# Mutating a minibinder against a Janibacter CdiI protein

The target was the CdiI immunity protein domain-containing protein from Janibacter.

Target sequence: MDLKLEYPALADLLSGGFNQDYEDIFGDAEDVLAMYAADPVFCARVPREVDQLVSTNEGAALDEALAALHNGYAYEAHGQTAREFLEMVAERALERTVAPVAPYSELVGQKVSSVVEGPPVGVVVGDTVVVFTSGMMCSASGGRGLTDVDQARLAIGQPVLWVGESNGGISIATARVRIFTPAGPNAPEPSFEIRQAAGHGLLRREADNR

Starting binder sequence: SDFLEEMSKEELEAFITFLALMAVRIRRELNSFPDDDKSEEKKELKKELKELSKIFFEAQDQLNEKEEEE

Co-folded model of the target and the binder:
Amino acid sequence: MDLKLEYPALADLLSGGFNQDYEDIFGDAEDVLAMYAADPVFCARVPREVDQLVSTNEGAALDEALAALHNGYAYEAHGQTAREFLEMVAERALERTVAPVAPYSELVGQKVSSVVEGPPVGVVVGDTVVVFTSGMMCSASGGRGLTDVDQARLAIGQPVLWVGESNGGISIATARVRIFTPAGPNAPEPSFEIRQAAGHGLLRREADNR
Amino acid sequence: SDFLEEMSKEELEAFITFLALMAVRIRRELNSFPDDDKSEEKKELKKELKELSKIFFEAQDQLNEKEEEE
């Protein structure tokens, strides 16, 4: 099994954030980590991934594991061991961990069961349908070349790990897939609705009651 | 970037999160190219990500300014 599937948040950081051109694109290592620490899925996942990786690999095996994750950060040149580097990463993620928004916290732990193509596009989580009334954007591990709908289908069978809401938009994440609406400042209308899939009427999102 | 000054603290936080999520999309597409690829498509993606990074850090700076005023 590819280590990238076991360690998706670390793989994203090590090969994507610390890509060959990261200094030109982002700046120094702290700039890369600052951008990743603003991603709540990264912050929710990476401390456990680091703990698992360091607990199952020691010494040179840990260096080999980072290489297998296509790490582009030269931690030894910066005076760090692989362990020290990974501990710094986990520390930055823990400093920025964001709790889920309470009205939708019941979705966490439930599996994505299907994607309704629409229009509008809907993502079924347990007995709930999240309906994306202003469009859905998706970022999926292994999703290159797929439409946003097809990327969302890669989440089927996976539990929801995180849900967030801000400015009339919603974000839902599994281990492989981030599904979200654009969060625009001062959006005049909600960009999603919550419905019950089991034949009950859908609940309007709470932003309508503001 | 002047529009950032008009945003509330909560709006900036949402915008920063949105920029981070957009960066995930661009990073994943960019990382699908070989390291030695010289295509214009790859170069354009790097430019887009660099511009997004600039806006991200400008928004972070603006958020920090608003937190200090409180």
């Amino acid at each position: 099994m590819d280590l990238k599937l076991e360690y998706p948040a670390l793989a994203d950081l090590l090969s994507g954030g610390f890509n060959q051109d990261y200094e030109d694109i982002f700046g120094d290592a702290e700039d890369v980590l600052a951008m990743y620490a603003a991603d709540p899925v990264f912050c929710a996942r990476v401390p456990r991934e680091v703990d698992q990786l360091v607990s199952t690999n020691e010494g040179a095996a840990l260096d080999e594991a980072l290489a297998a994750l296509h790490n582009g950060y030269a931690y030894e040149a910066h005076g760090q061991t692989a362990r020290e580097f990974l501990e710094m990463v986990a520390e930055r993620a823990l400093e920025r961990t964001v709790a889920p928004v309470a009205p939708y916290s019941e979705l966490v732990g439930q599996k994505v069961s299907s994607v309704v193509e629409g229009p509008p596009v809907g993502v079924v989580v347990g007995d709930t349908v999240v309906v994306f009334t202003s469009g859905m954007m998706c970022s999926a591990s292994g999703g290159r070349g797929l439409t946003d709908v097809d990327q969302a289908r890669l989440a089927i069978g996976q539990p929801v790990l995180w849900v967030g809401e801000s400015n009339g938009g919603i974000s839902i994440a599994t281990a492989r897939v981030r599904i979200f609406t654009p969060a625009g400042p001062n959006a005049p209308e909600p960009s999603f609705e919550i419905r019950q899939a089991a034949g009950h009427g859908l609940l309007r999102r709470e932003a309508d009651n503001r | 970037s002047d529009f950032l000054e008009e945003m509330s603290k909560e709006e900036l936080e949402a915008f920063i999160t949105f920029l981070a999520l957009m960066a995930v999309r661009i990073r994943r597409e960019l990382n699908s190219f070989p390291d030695d690829d010289k295509s214009e498509e790859k170069k354009e993606l790097k430019k887009e990500l660099k511009e997004l990074s600039k806006i991200f850090f400008e928004a972070q700076d603006q958020l920090n300014e608003k937190e200090e005023e409180e």

All structures and outcomes here were predicted by computation, and none was measured.

## M7Y + E10Y

In the starting binder, the first reference, loop residue M7 grazed target P185, and E10 in helix 2 grazed target N167. The mutant roughly matched the reference in predicted binding and was not kept. Y7 lay against target G184 and P185, while Y10 found no lasting partner. These peripheral positions apparently gained little from aromatic rings.

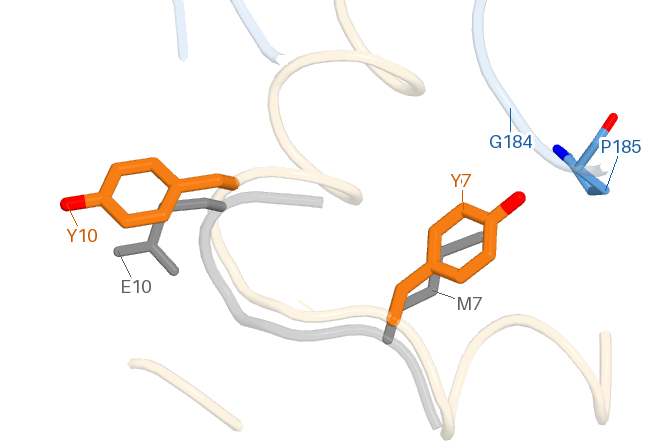
M7Y + E10Y near target G184 and P185, with old side chains gray, new ones orange and target residues blue. The close-ups each come from a single predicted structure, whose polar contacts are dashed; a bond that most other predictions lack is treated as absent in the text.

## A14K + L49V

Binder A14 in helix 2 brushed target S166, N167 and A183, and L49 in helix 3 rested on target I25 and F26. Once both mutations were in the sequence, predicted affinity was far lower. No reliable pose emerged. Lysine may have crowded a tight space, or the shorter valine may have fallen short of its hydrophobic partners.

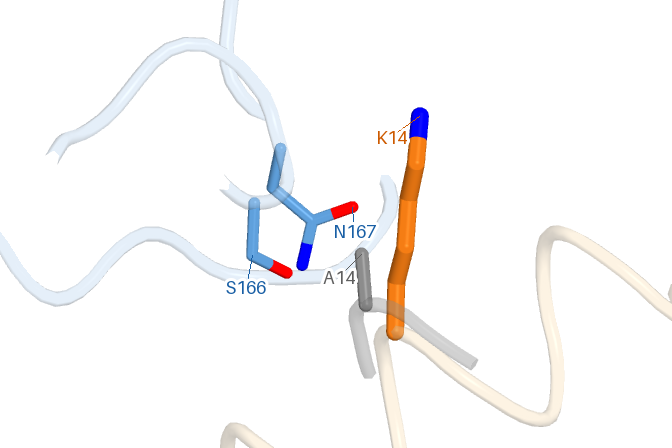
A14K with target S166 and N167.

## T17V + L21M

In helix 2, binder T17 barely reached target A38, while L21 lay against target R178 and F180. The verdict was greatly improved predicted binding, and this mutant became the reference.

V17 packed against target P40 and W162. M21 kept leucine's partners and added target P40 and A173, while binder A14 settled against target W162, G164 and E165. Replacing threonine's hydroxyl with a methyl and branched leucine with flexible methionine probably improved the nonpolar fit, although the two contributions could not be separated.

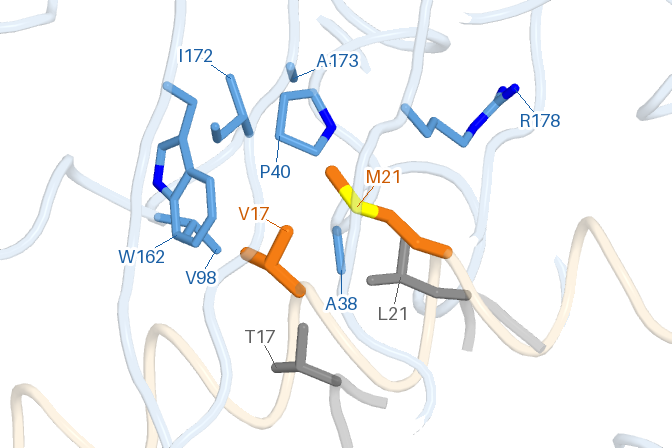
T17V + L21M among target residues including P40, W162, A173 and R178.

## M21K + V24I

Binder M21 sat among target P40, A173, R178 and F180, and V24, one turn along, also touched target R178. After these mutations, predicted affinity was much lower, and no pose was dependable. Lysine would have brought a positive charge into a largely nonpolar site beside an arginine, though the larger isoleucine may also have interfered.

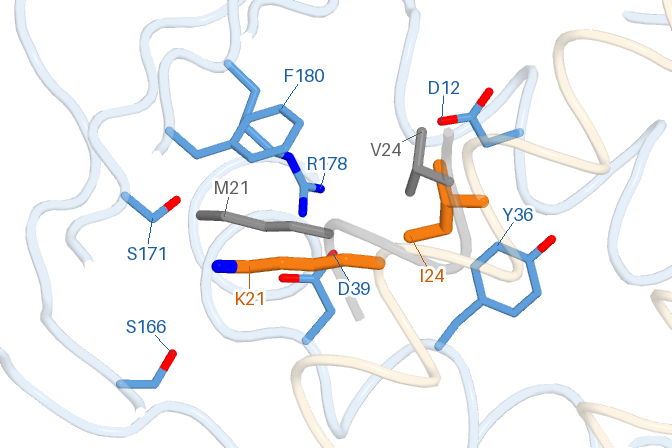
M21K + V24I with target residues including D39, S171, R178 and F180.

## E10D + R27E

Along helix 2, binder E10 contacted target V101, and R27 contacted target G16. The mutant fell far below the reference in predicted binding, with no convincing pose. Reversing the charge at binder position 27, near the acidic target D12, was a plausible cause, but the shortening of E10 could not be excluded.

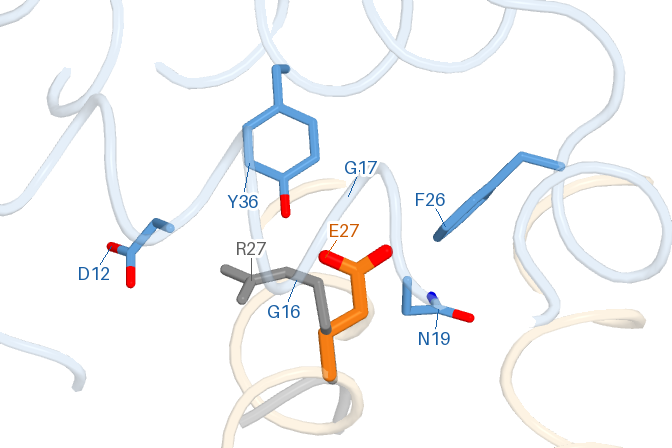
R27E laid onto the reference pose, near target D12, G16, F26 and Y36.

## M21Q + F57W

Binder M21 occupied the site between target P40 and F180, and F57 in helix 3 leaned on target D31. With both replaced, predicted affinity dropped sharply.

Q21 hydrogen-bonded to target D39 and S171 in place of methionine's packing, and W57 touched target D31 and A34. Binder A14 lost its contacts with target W162, G164 and E165. Together with the M21K mutant, this suggested that position 21 needed a nonpolar side chain, though neither mutation was tested alone.

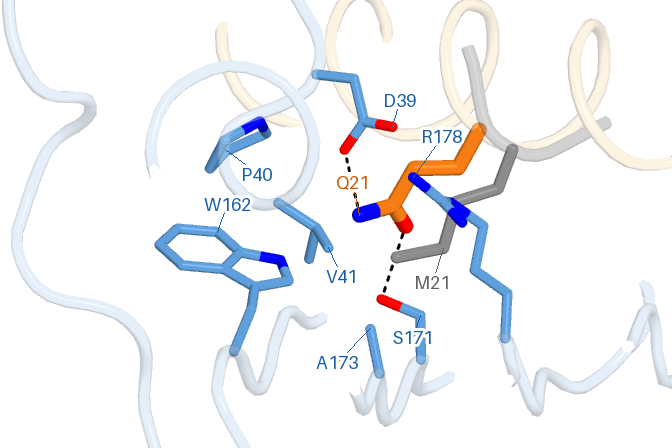
M21Q with target residues including D39, P40, S171 and R178.

## A20I + K50Q

Binder A20 in helix 2 lay against target A38 and D39. K50 in helix 3 touched target I25 and formed a salt bridge with target D24. The computed verdict was severely reduced binding, and the complex had no trustworthy pose. Isoleucine may have been too bulky for alanine's place, and neutral glutamine could not have preserved the salt bridge.

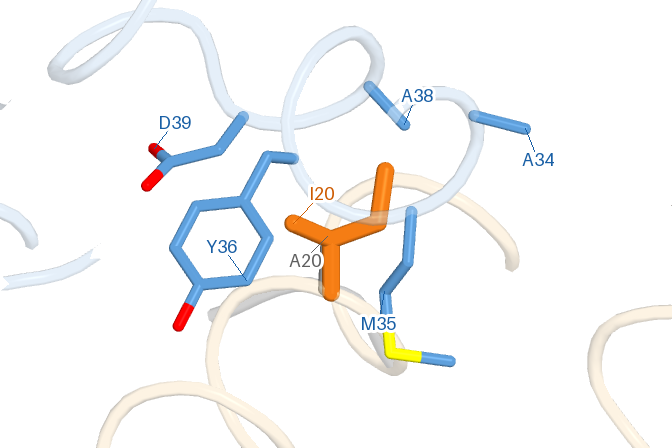
A20I laid onto the reference pose, beside target M35, A38 and D39.

## M7L + K50L

Binder M7 now skimmed target N167, while K50 still paired with target D24. After M7L + K50L, expected affinity was far lower. The binder adopted a different pose, with L50 against target T97 and V98 and L7 making no stable contact. Both mutants lacking K50 had fared badly, suggesting that its salt bridge helped position helix 3.

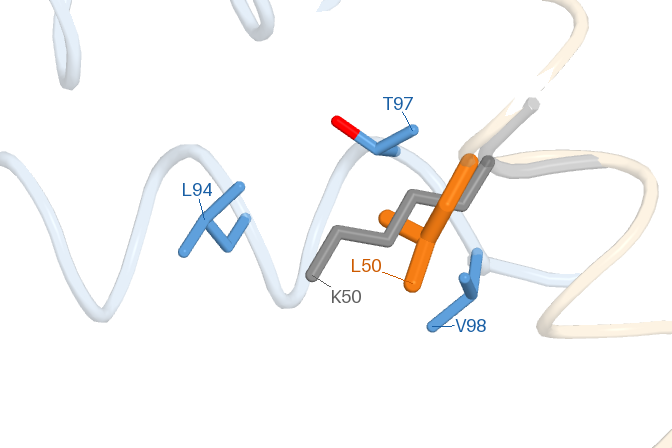
K50L with the old binder laid onto the new pose, near target L94, T97 and V98.

## D35F + K46R

Binder loop residue D35 had no regular partner, and K46 in helix 3 formed a salt bridge with target D21. The mutant underperformed the reference in predicted binding. R46 retained the bridge and F35 reached target Q20, but binder A14 lost contact with target W162. The local contacts offered no clear explanation for the decline.

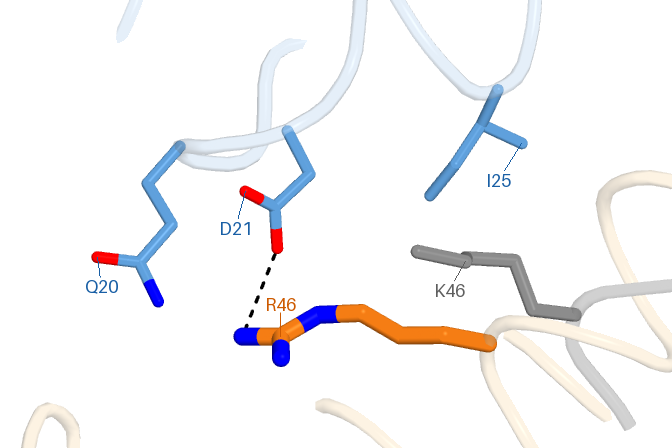
K46R with target Q20, D21 and I25.

## S32E + E69A

Binder S32, at the end of helix 2, only brushed target R144, and E69, near the C-terminus, had no steady contact. Once these mutations were in place, predicted affinity was higher, and the mutant became the reference.

E32 formed a salt bridge with target R144, whereas A69 remained uninvolved. Glutamate's reach and negative charge were the likelier source of the gain, although S32E was not examined separately.

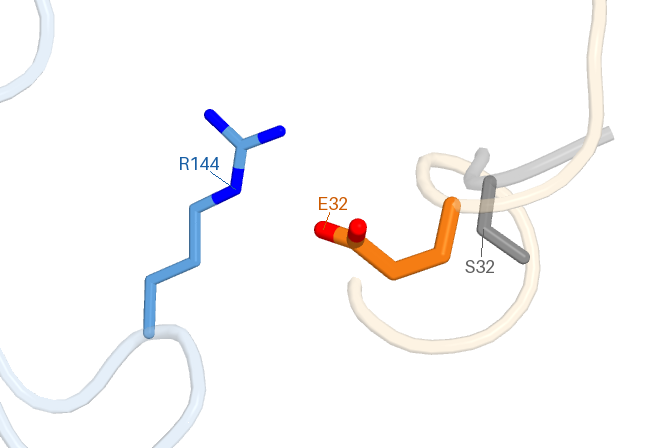
S32E with target R144.

## E13A + F56Y

Binder E13 in helix 2 lightly touched target V98, A99 and W162. F56 in helix 3 covered target A34, M35 and A38. The verdict was much weaker predicted binding.

A13 only grazed target W162. Y56 still touched target M35 and hydrogen-bonded to the backbone of target A34, but no longer packed against target A38. Binder F18 also lost target A183. The added hydroxyl may have disturbed the ring's seating on a nonpolar patch, though removing E13 could have contributed.

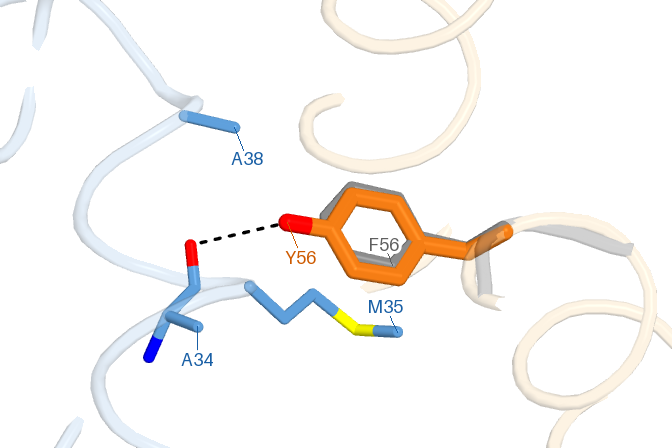
F56Y with target A34, M35 and A38.

## E13D + R28H

Binder E13 again made only glancing contacts. R28 in helix 2 formed a salt bridge with target D12 and a hydrogen bond to the backbone of target A140, but lay near the like-charged target R178. After both mutations, predicted affinity was about the same, so the reference stood.

D13 grazed target V98 and W162, and H28 hydrogen-bonded to target S139. Relief from repulsion may have offset the lost salt bridge.

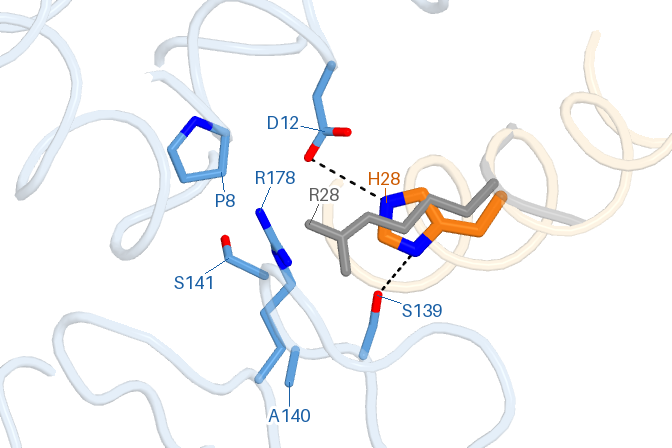
R28H with target residues including D12, S139, A140 and R178.

## M22I + F56P

Binder M22 in helix 2 rested on target M137 and F180, and F56 on target A34, M35 and A38. This mutant trailed the reference by a wide margin in predicted binding and gave no credible pose. Proline removed the aromatic ring and probably distorted helix 3, while the β-branched isoleucine may have lacked methionine's reach.

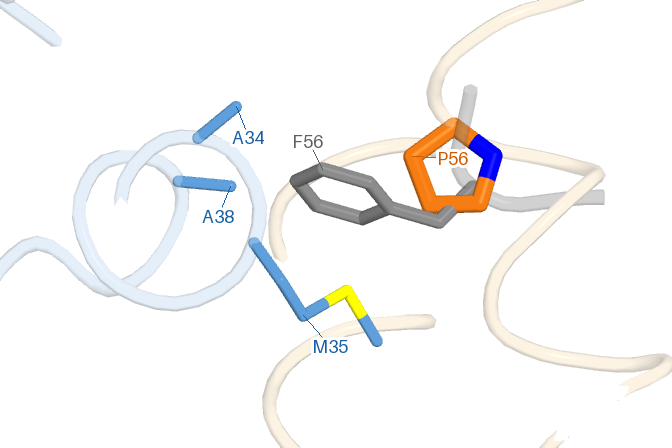
F56P with target A34, M35 and A38.

## A20Q + F57M

Binder A20 contacted target A38 and D39, and F57 contacted target D31. With both mutations in the sequence, expected affinity was far lower.

Q20 and M57 kept those partners, but the pose shifted. Binder E10 lost target V101, and binder A14 moved from target G164 and E165 to S166. As with A20I, a larger side chain at position 20 may have prevented close approach, though F57M remained a possible contributor.

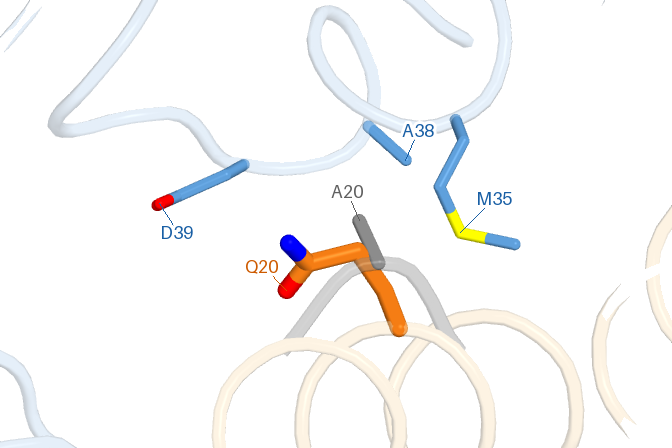
A20Q with target M35, A38 and D39.

## R25L + F57N

Binder R25 in helix 2 touched target M137, hydrogen-bonded to the backbone of target C138 and formed a salt bridge with target D148. F57 lay on target D31. The verdict was improved predicted binding, and this mutant became the reference.

L25 packed against target M137 and F180, while N57 only skimmed target F26 and D31. Binder R27 gained a salt bridge with target D12 as binder R28 lost its own. Leucine's nonpolar packing plausibly outweighed arginine's polar bonds, but a smaller, polar residue at position 57 may also have helped.

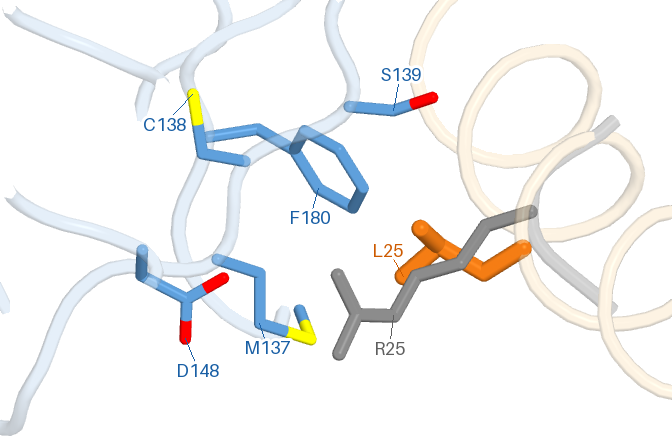
R25L with target residues including M137, C138, D148 and F180.

## L25D + F33Y

Binder L25 lay on target M137 and F180, and loop residue F33 had no consistent partner. After these mutations, predicted affinity was lower, and the reference was retained.

D25 hydrogen-bonded to target S139 instead of making leucine's contacts, and binder M22 lost target M137. Y33 stayed out of the interface. The loss of hydrophobic packing was the likeliest cause, consistent with the earlier gain when leucine replaced arginine.

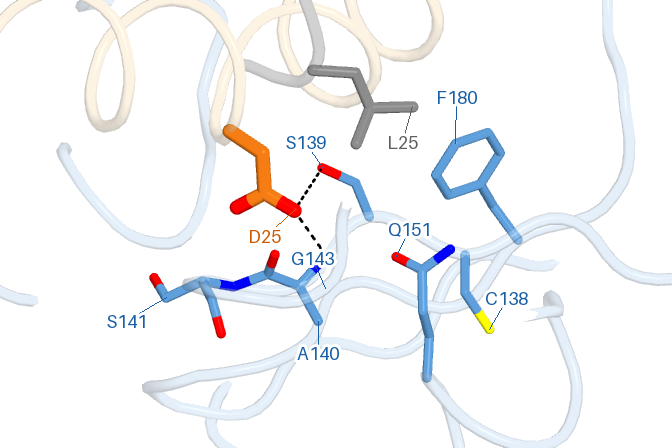
L25D with target residues including S139, Q151 and F180.

## The resulting design

The best design carried T17V + L21M + R25L + S32E + F57N + E69A. Its interface was modelled with confidence, and its predicted binding far exceeded that of the starting binder.

Final binder sequence: SDFLEEMSKEELEAFIVFLAMMAVLIRRELNEFPDDDKSEEKKELKKELKELSKIFNEAQDQLNEKEEAE

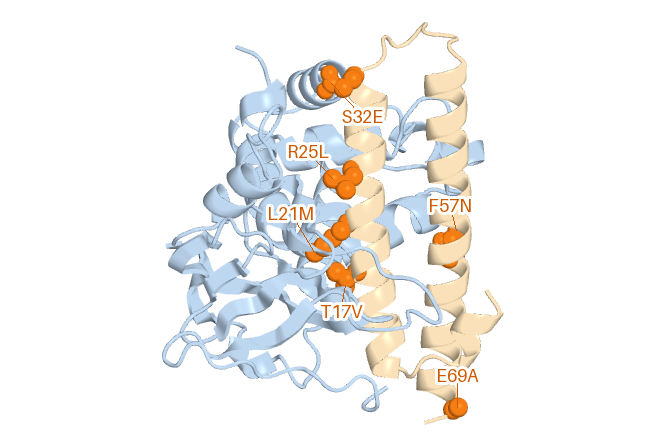
The whole final complex, with the target pale blue, the binder pale orange and side chains that differ from the start as orange spheres.

## What this target wants from a binder

The predictions favored a nonpolar face on binder helix 2. V17 met target P40, V98 and W162, while F18, M21, M22 and L25 gathered around target F180, with M22 and L25 also covering target M137. Small alanines at binder positions 14 and 20 appeared to allow close approach. On helix 3, binder L49 covered target I25 and F26, and binder F56 covered target A34, M35 and A38.

Complementary charges surrounded this core: binder R27 with target D12, binder E32 with target R144, binder K46 with target D21, and binder K50 with target D24.

Because mutations came in pairs, individual preferences remained inferences. The predictions argued against polar or charged side chains at binder position 21, aspartate at 25, added bulk at 14 or 20, an acid at 27, loss of the lysine at 50, and tyrosine or proline at 56. Mutants that traded nonpolar packing for a new hydrogen bond consistently fared worse.